# Interface edits in a minibinder against putative endoribonuclease L-PSP

The target was a putative endoribonuclease L-PSP from Actinomycetota.

Target sequence: MDRRQAISTQAAPQPVGAYSQAIVAGGFLHTSGLGPHDPVTGRVAGTTIREQTEQTMRNLASVLDAHGLDFSDVVRATVHLQYLDRDFDVFNSVYEHHLTAPYPARTTVGADLANVLLEIDMTALLR

Starting binder sequence: GRLTEEDKQRLYRLRAAINRELDALPDPELEREYEAIADRYRRRAADPATADRAGRDYTASLERFLAELRRRRAERQ

The two are predicted to dock like this:
Amino acid sequence: MDRRQAISTQAAPQPVGAYSQAIVAGGFLHTSGLGPHDPVTGRVAGTTIREQTEQTMRNLASVLDAHGLDFSDVVRATVHLQYLDRDFDVFNSVYEHHLTAPYPARTTVGADLANVLLEIDMTALLR
Amino acid sequence: GRLTEEDKQRLYRLRAAINRELDALPDPELEREYEAIADRYRRRAADPATADRAGRDYTASLERFLAELRRRRAERQ
């Protein structure tokens, strides 16, 4: 029996390569890196870090929800920002409004991203 | 409305093709038109009176939009 379960939902952007939206294994759910794509169109939603963070958080919530989880189950997040110095404060403001304490462990770094301002992956603990 | 696996694959191919065409034709009006199609789908899928046919209507709208994008690209050549 494969000990990995792939998560697939129409409520989040469809994969464009050889990856799953998330994998469940070993008591955890691990998302792929999700960006600010509209799950219905596949286009980047909005032009600002505020708009794109909102869409990215909604996409993460949708993947978590597909397995009955929410942000309170998340234990780790990795955040990539196209413009780390420029966008950190606004990104962080939007991000924290979606969460409640205790917060996930987090790494936030700059990266060269393809036509998006951010990408986030998350690991959640299964209930 | 439940989508079959064939329906999901068709929608995936349509969206991918539309995105390729939109990337080739950078026009904010076309972007807004695509967004409008998506907005109509979301509203109709959420309304019990139209939810059963929302997926078919969306698919048909995407097919028409893709055909229009391809026509415009051919004219540009």

Nothing was measured experimentally; all structures and binding outcomes were computational predictions.

## 1. Asn19Trp

The first candidate replaced Asn19 in the binder's first helix, which hydrogen-bonded to target Arg43 and the backbone of target Thr41. Weaker binding was computed for Asn19Trp, and the starting design remained the parent sequence. The candidate could not be placed reliably, but a bulky indole probably could not reproduce the small amide's hydrogen bonds.

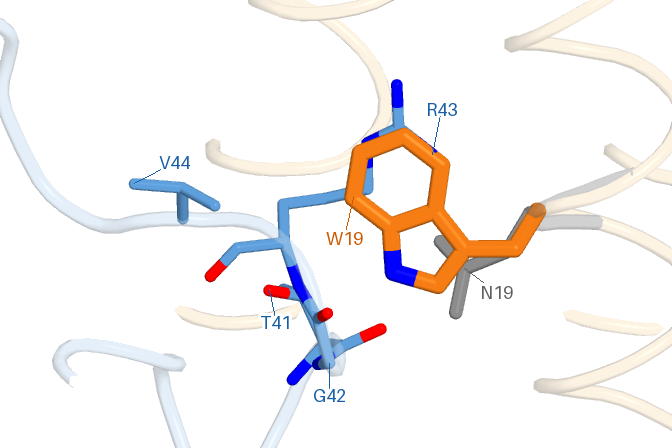
Asn19Trp laid onto the parent's pose near target Thr41, Gly42, Arg43 and Val44, with the old side chain gray, the new one orange and target residues blue. Throughout, dashed lines are the polar contacts of just the one model drawn; the text counts only contacts that most of the models share.

## 2. Tyr34Ile

Binder Tyr34, in the second helix, lay against target Thr41 and Arg43 and hydrogen-bonded to the Thr41 backbone. According to the prediction, Tyr34Ile made the binder worse at holding the target. No dependable pose emerged, although β-branched isoleucine may have fitted this helical site poorly.

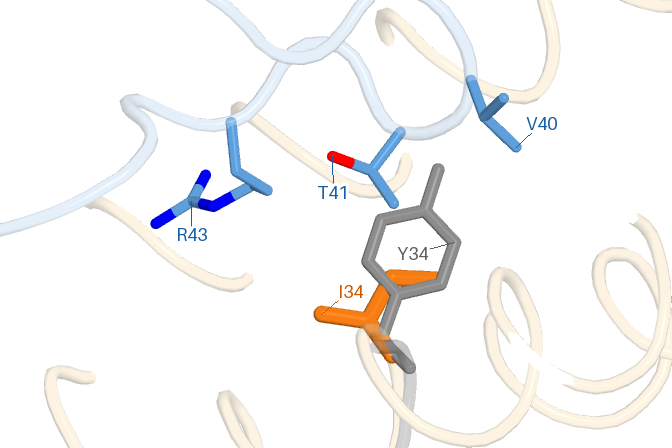
Tyr34Ile beside target Val40, Thr41 and Arg43.

## 3. Leu22Asp

Leu22, in the binder's first helix, rested against target Arg43. In terms of predicted binding, Leu22Asp was a step backward from the parent sequence. The bound arrangement was uncertain; possibly the arginine was better served here by nonpolar contact than by another negative charge.

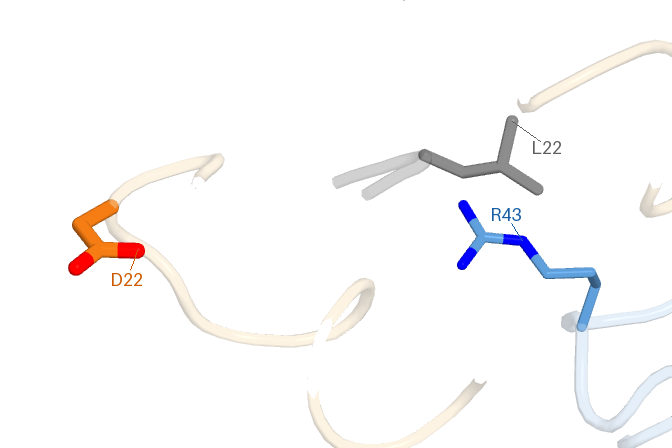
Leu22Asp laid onto the parent's pose beside target Arg43.

## 4. Tyr34Lys

This candidate put lysine in place of binder Tyr34, the ring contacting target Thr41 and Arg43. It seemed from the modelling that Tyr34Lys left affinity lower. Its contacts could not be assigned with confidence, but repulsion from Arg43 was a plausible cause.

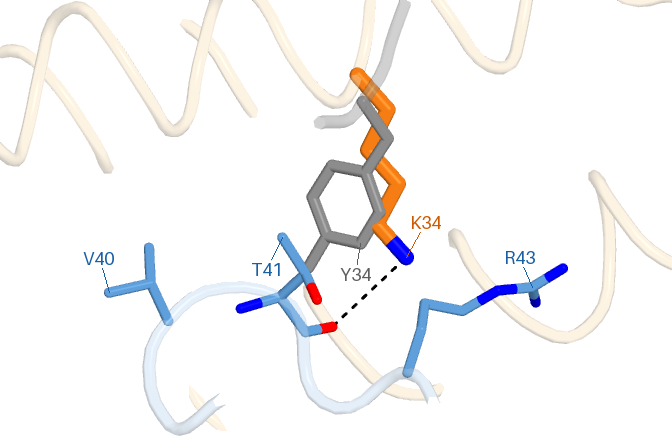
Tyr34Lys beside target Val40, Thr41 and Arg43.

## 5. Tyr12Asn and Tyr34Leu

Two binder tyrosines changed together: Tyr12 in the first helix, which touched target Gln14, and Tyr34, which met target Thr41 and Arg43. Much tighter binding was computed for Tyr12Asn with Tyr34Leu, and both entered the parent sequence.

Asn12 still touched Gln14, and Leu34 kept both neighbours while giving up the hydrogen bond. Binder Tyr41 now met target Val40 as Ala38 largely withdrew, and binder Glu35 came near the like-charged target Asp38. Leucine, uncharged and comfortable in helices, may have fitted where isoleucine and lysine did not, but neither edit was tested alone, so neither could be credited.

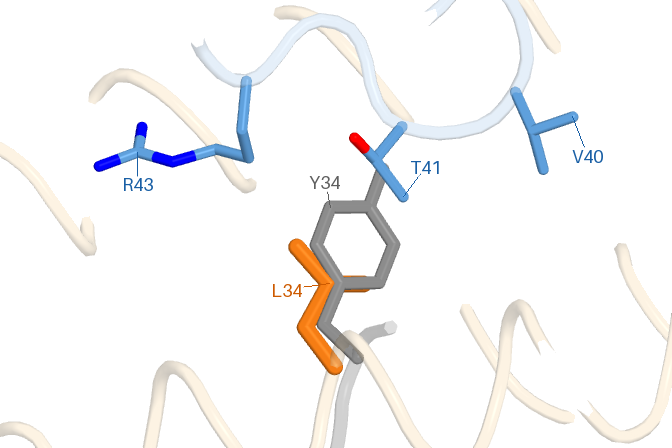
Tyr34Leu beside target Val40, Thr41 and Arg43.

## 6. Ala38Gly

Ala38, in the binder's second helix, only grazed target Val40 and Thr41. According to the prediction, Ala38Gly made the binder no better or worse at holding the target, and alanine was retained. Glycine made similarly marginal contact, and binder Glu35 no longer lay near target Asp38. The methyl group apparently contributed little.

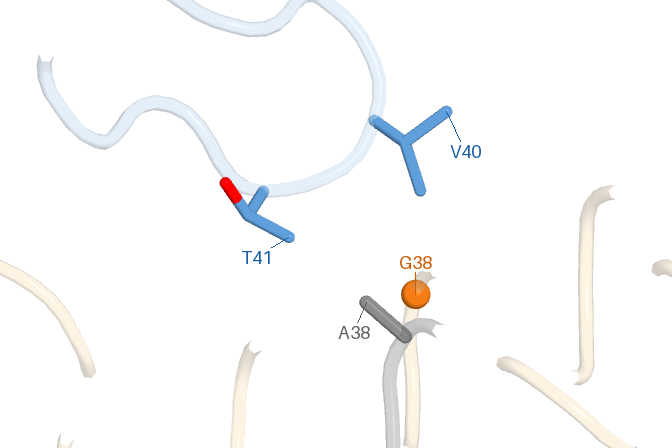
Ala38Gly beside target Val40 and Thr41.

## 7. Asn19Glu and Arg42Lys

Binder Asn19 hydrogen-bonded to target Thr41 and Arg43, while Arg42, in the second helix, formed a salt bridge with target Asp38 and leaned on Val40. In terms of predicted binding, Asn19Glu with Arg42Lys was a large step backward. No trustworthy pose was obtained. Glutamate lacks the amide's hydrogen-bond donor and lysine has less reach than arginine, so either edit could have contributed.

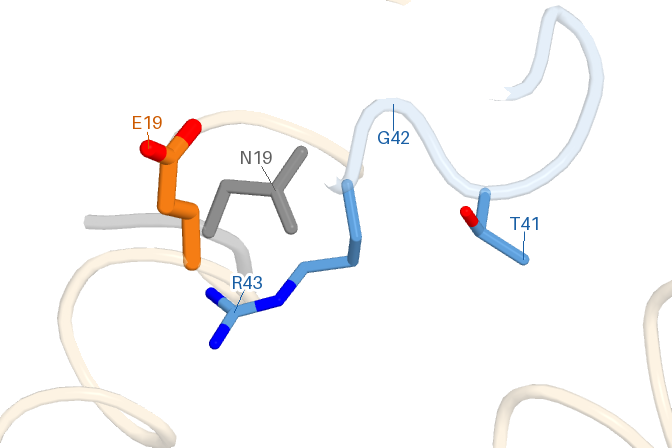
Asn19Glu beside target Thr41, Gly42 and Arg43.

## 8. Ala16Gln

Ala16, in the binder's first helix, had no consistent contact with the target. Ala16Gln appeared to leave the predicted affinity higher, and it was carried forward. Gln16 settled against target Val16, suggesting that the longer side chain reached a surface that alanine could not.

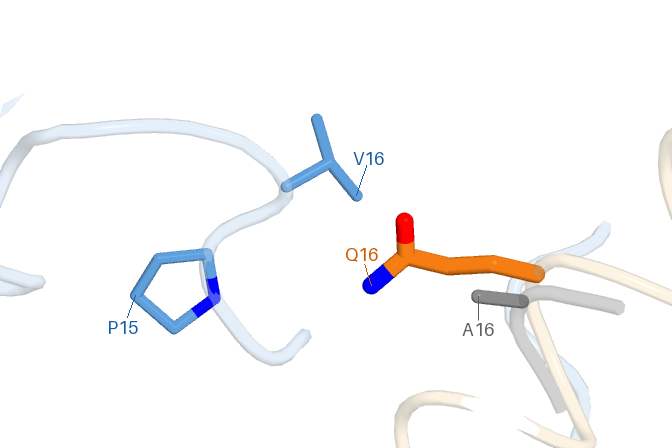
Ala16Gln beside target Pro15 and Val16.

## 9. Ile18Val

Binder Ile18, also in the first helix, made no lasting contact with the target. Tighter binding was computed for Ile18Val, which joined the parent sequence. Valine, one carbon smaller, made no lasting contact either, so the interface did not explain the gain.

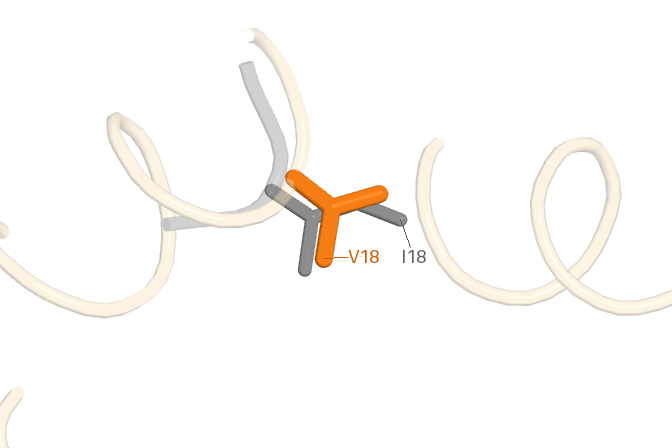
Ile18Val, with no target residue close enough to be drawn.

## 10. Ala38Val

This edit enlarged binder Ala38, which lay at the fringe of target Val40 and Thr41. According to the prediction, Ala38Val made the binder far worse at holding the target. Valine pressed against both residues, but binder Leu34 lost Thr41, and the backbone hydrogen bond from binder Asn19 to target Arg43 gave way to simple contact. Since glycine had been tolerated, the added bulk probably displaced the target loop from its other partners.

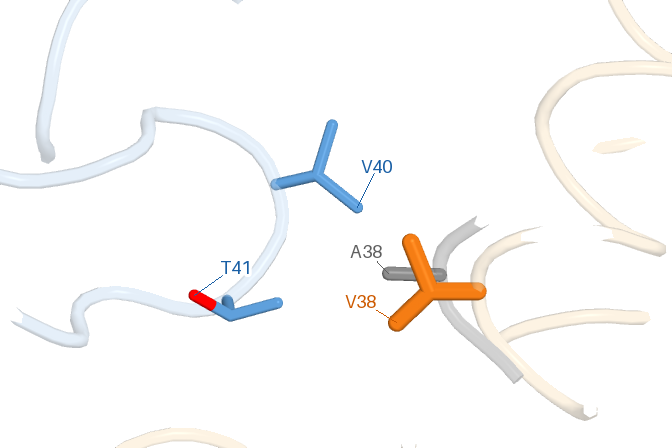
Ala38Val beside target Val40 and Thr41.

## 11. Arg15Phe

Arg15, in the binder's first helix, hydrogen-bonded to the backbone of target Val40 and lay along Thr41. In terms of predicted binding, Arg15Phe fell far behind the parent sequence. Phenylalanine touched Val40 without the hydrogen bond, and binder Lys8 lost contact with target Gln10. Nonpolar contact apparently could not substitute for a donor to the loop backbone.

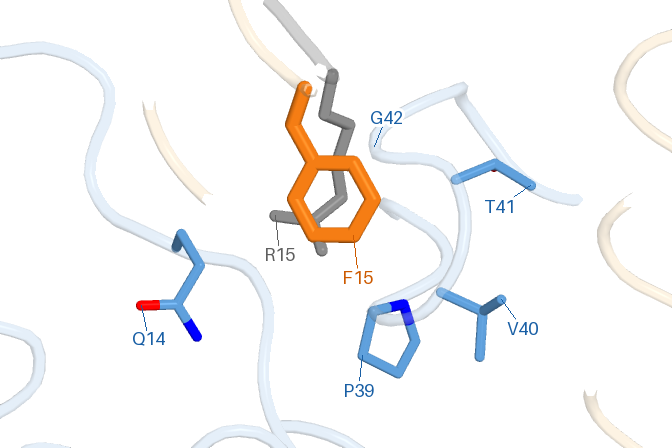
Arg15Phe among target Gln14, Pro39, Val40, Thr41 and Gly42.

## 12. Arg15Ile and Tyr58Phe

Binder Arg15 and Tyr58, the latter in the third helix, both hydrogen-bonded to the backbone of target Val40. It seemed from the modelling that Arg15Ile with Tyr58Phe left affinity lower. Ile15 scarcely reached target Val40 and Thr41, while Phe58 preserved the ring's contact with Val40. Losing both hydrogen bonds was the likely cost, although the share of each edit was unresolved.

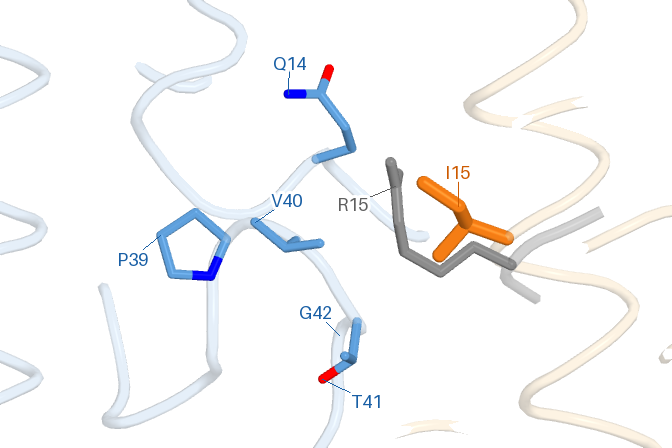
Arg15Ile among target Gln14, Pro39, Val40, Thr41 and Gly42.

## 13. Asn19Glu

Binder Asn19, now edited alone, hydrogen-bonded to the backbone of target Thr41 and, through its own backbone, to target Arg43. Much weaker binding was computed for Asn19Glu. Glutamate lost both bonds and only brushed target Gly42 and Arg43, while binder Arg15 slipped off Thr41. Together with the tryptophan result, this suggested that a short, hydrogen-donating amide mattered more here than a charge complementary to the arginine.

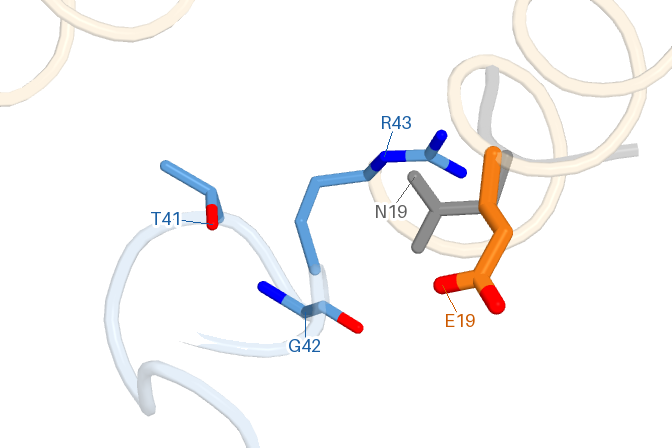
Asn19Glu near target Thr41, Gly42 and Arg43.

## 14. Glu31Arg and Tyr58Thr

Glu31, in the binder's second helix, formed a salt bridge with target Arg43, and binder Tyr58 held target Val40 through packing and a hydrogen bond. According to the prediction, Glu31Arg with Tyr58Thr made the binder far worse at holding the target.

Arg31 placed a positive charge beside Arg43, and Thr58 had no stable partner. Binder Gln16 lost target Val16, binder Asn19 traded its backbone bond to Arg43 for packing, and binder Ala38 met Val40. Charge repulsion and the missing ring were both plausible causes, and they could not be separated.

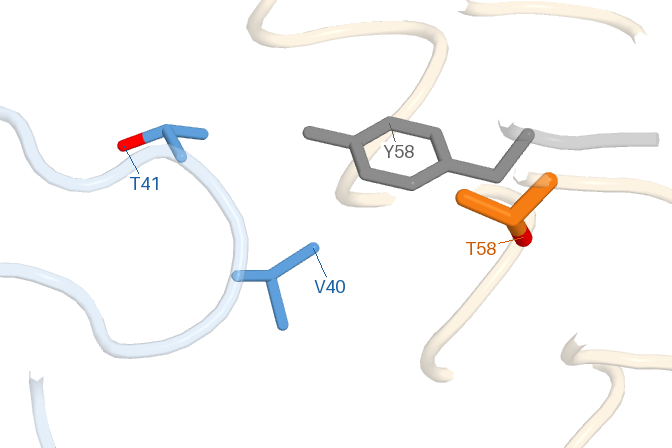
Tyr58Thr beside target Val40 and Thr41.

## 15. Gln16Asp

Binder Gln16 rested on target Val16. In terms of predicted binding, Gln16Asp was a step backward from the parent sequence. Aspartate made only glancing contact with the valine. Like alanine, it was probably too short, and its charge would have suited a nonpolar neighbour poorly.

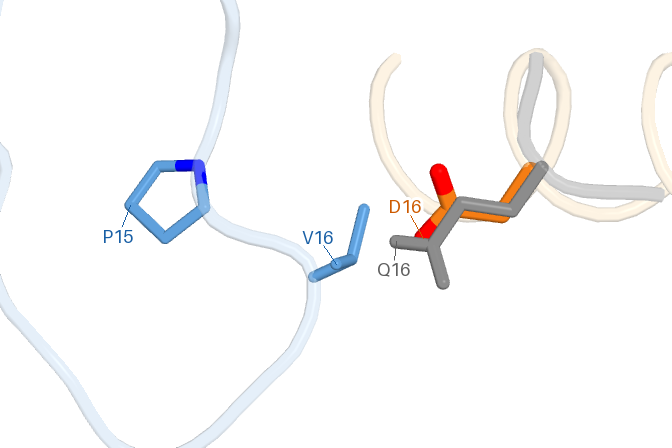
Gln16Asp beside target Pro15 and Val16.

## 16. Asp23Tyr

Asp23, in the binder's first helix, formed a salt bridge with target Arg43. Asp23Tyr appeared to leave the predicted affinity much lower. Tyrosine found no consistent partner, and binder Asn19 lay against Arg43 without its backbone hydrogen bond. The carboxylate had probably helped to position the arginine as well as offsetting its charge.

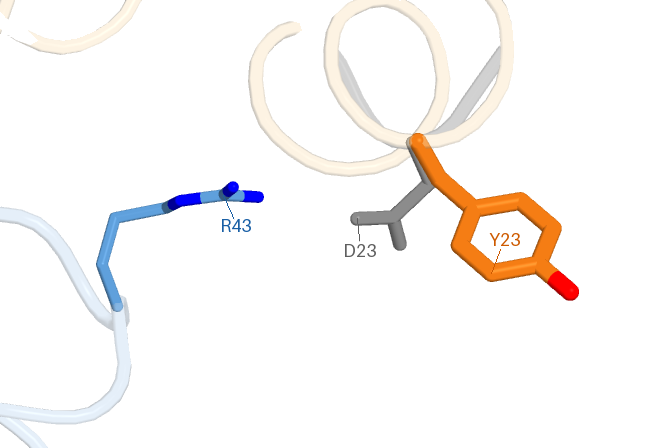
Asp23Tyr beside target Arg43.

## The resulting design and the target's preferences

The best design overall was candidate 9, which carried Tyr12Asn, Ala16Gln, Ile18Val and Tyr34Leu and was predicted to bind far better than the starting sequence.

Final binder sequence: GRLTEEDKQRLNRLRQAVNRELDALPDPELERELEAIADRYRRRAADPATADRAGRDYTASLERFLAELRRRRAERQ

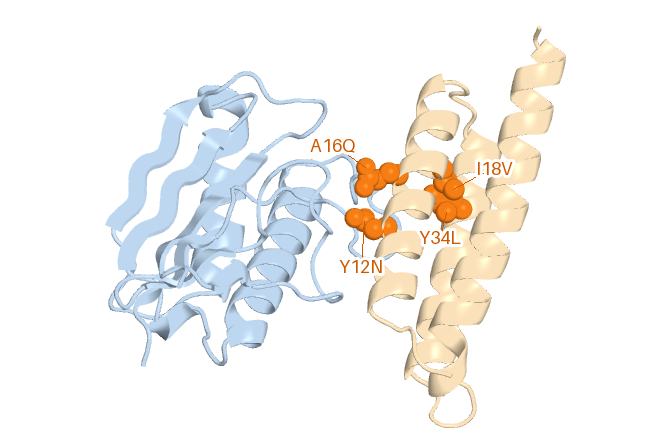
The final complex, with the target pale blue, the binder pale orange and side chains differing from the start as orange spheres.

The predictions favored a binder that engaged the target loop from Asp38 to Arg43 through both backbone and side chains. Target Arg43 was held by acidic binder residues at positions 23 and 31 and by leucines at 22 and 34. The loop backbone took hydrogen bonds from binder Arg15, Asn19 and Tyr58, while binder Tyr41, Arg42 and Tyr58 surrounded target Val40, and Arg42 paired with target Asp38. Support for binder positions 12, 31, 42 and 58, and for leucine at 34, was less direct because it came from paired edits.

Beyond this loop, the predictions favored a neutral side chain at binder position 16 long enough to reach target Val16, and valine at 18 for reasons that remained unclear. Position 38 was best kept as small as alanine or glycine. They disfavored nonpolar replacements for Arg15, bulk or negative charge at 19, aspartate at 16 or 22, isoleucine or lysine at 34, and removal of the acids flanking target Arg43.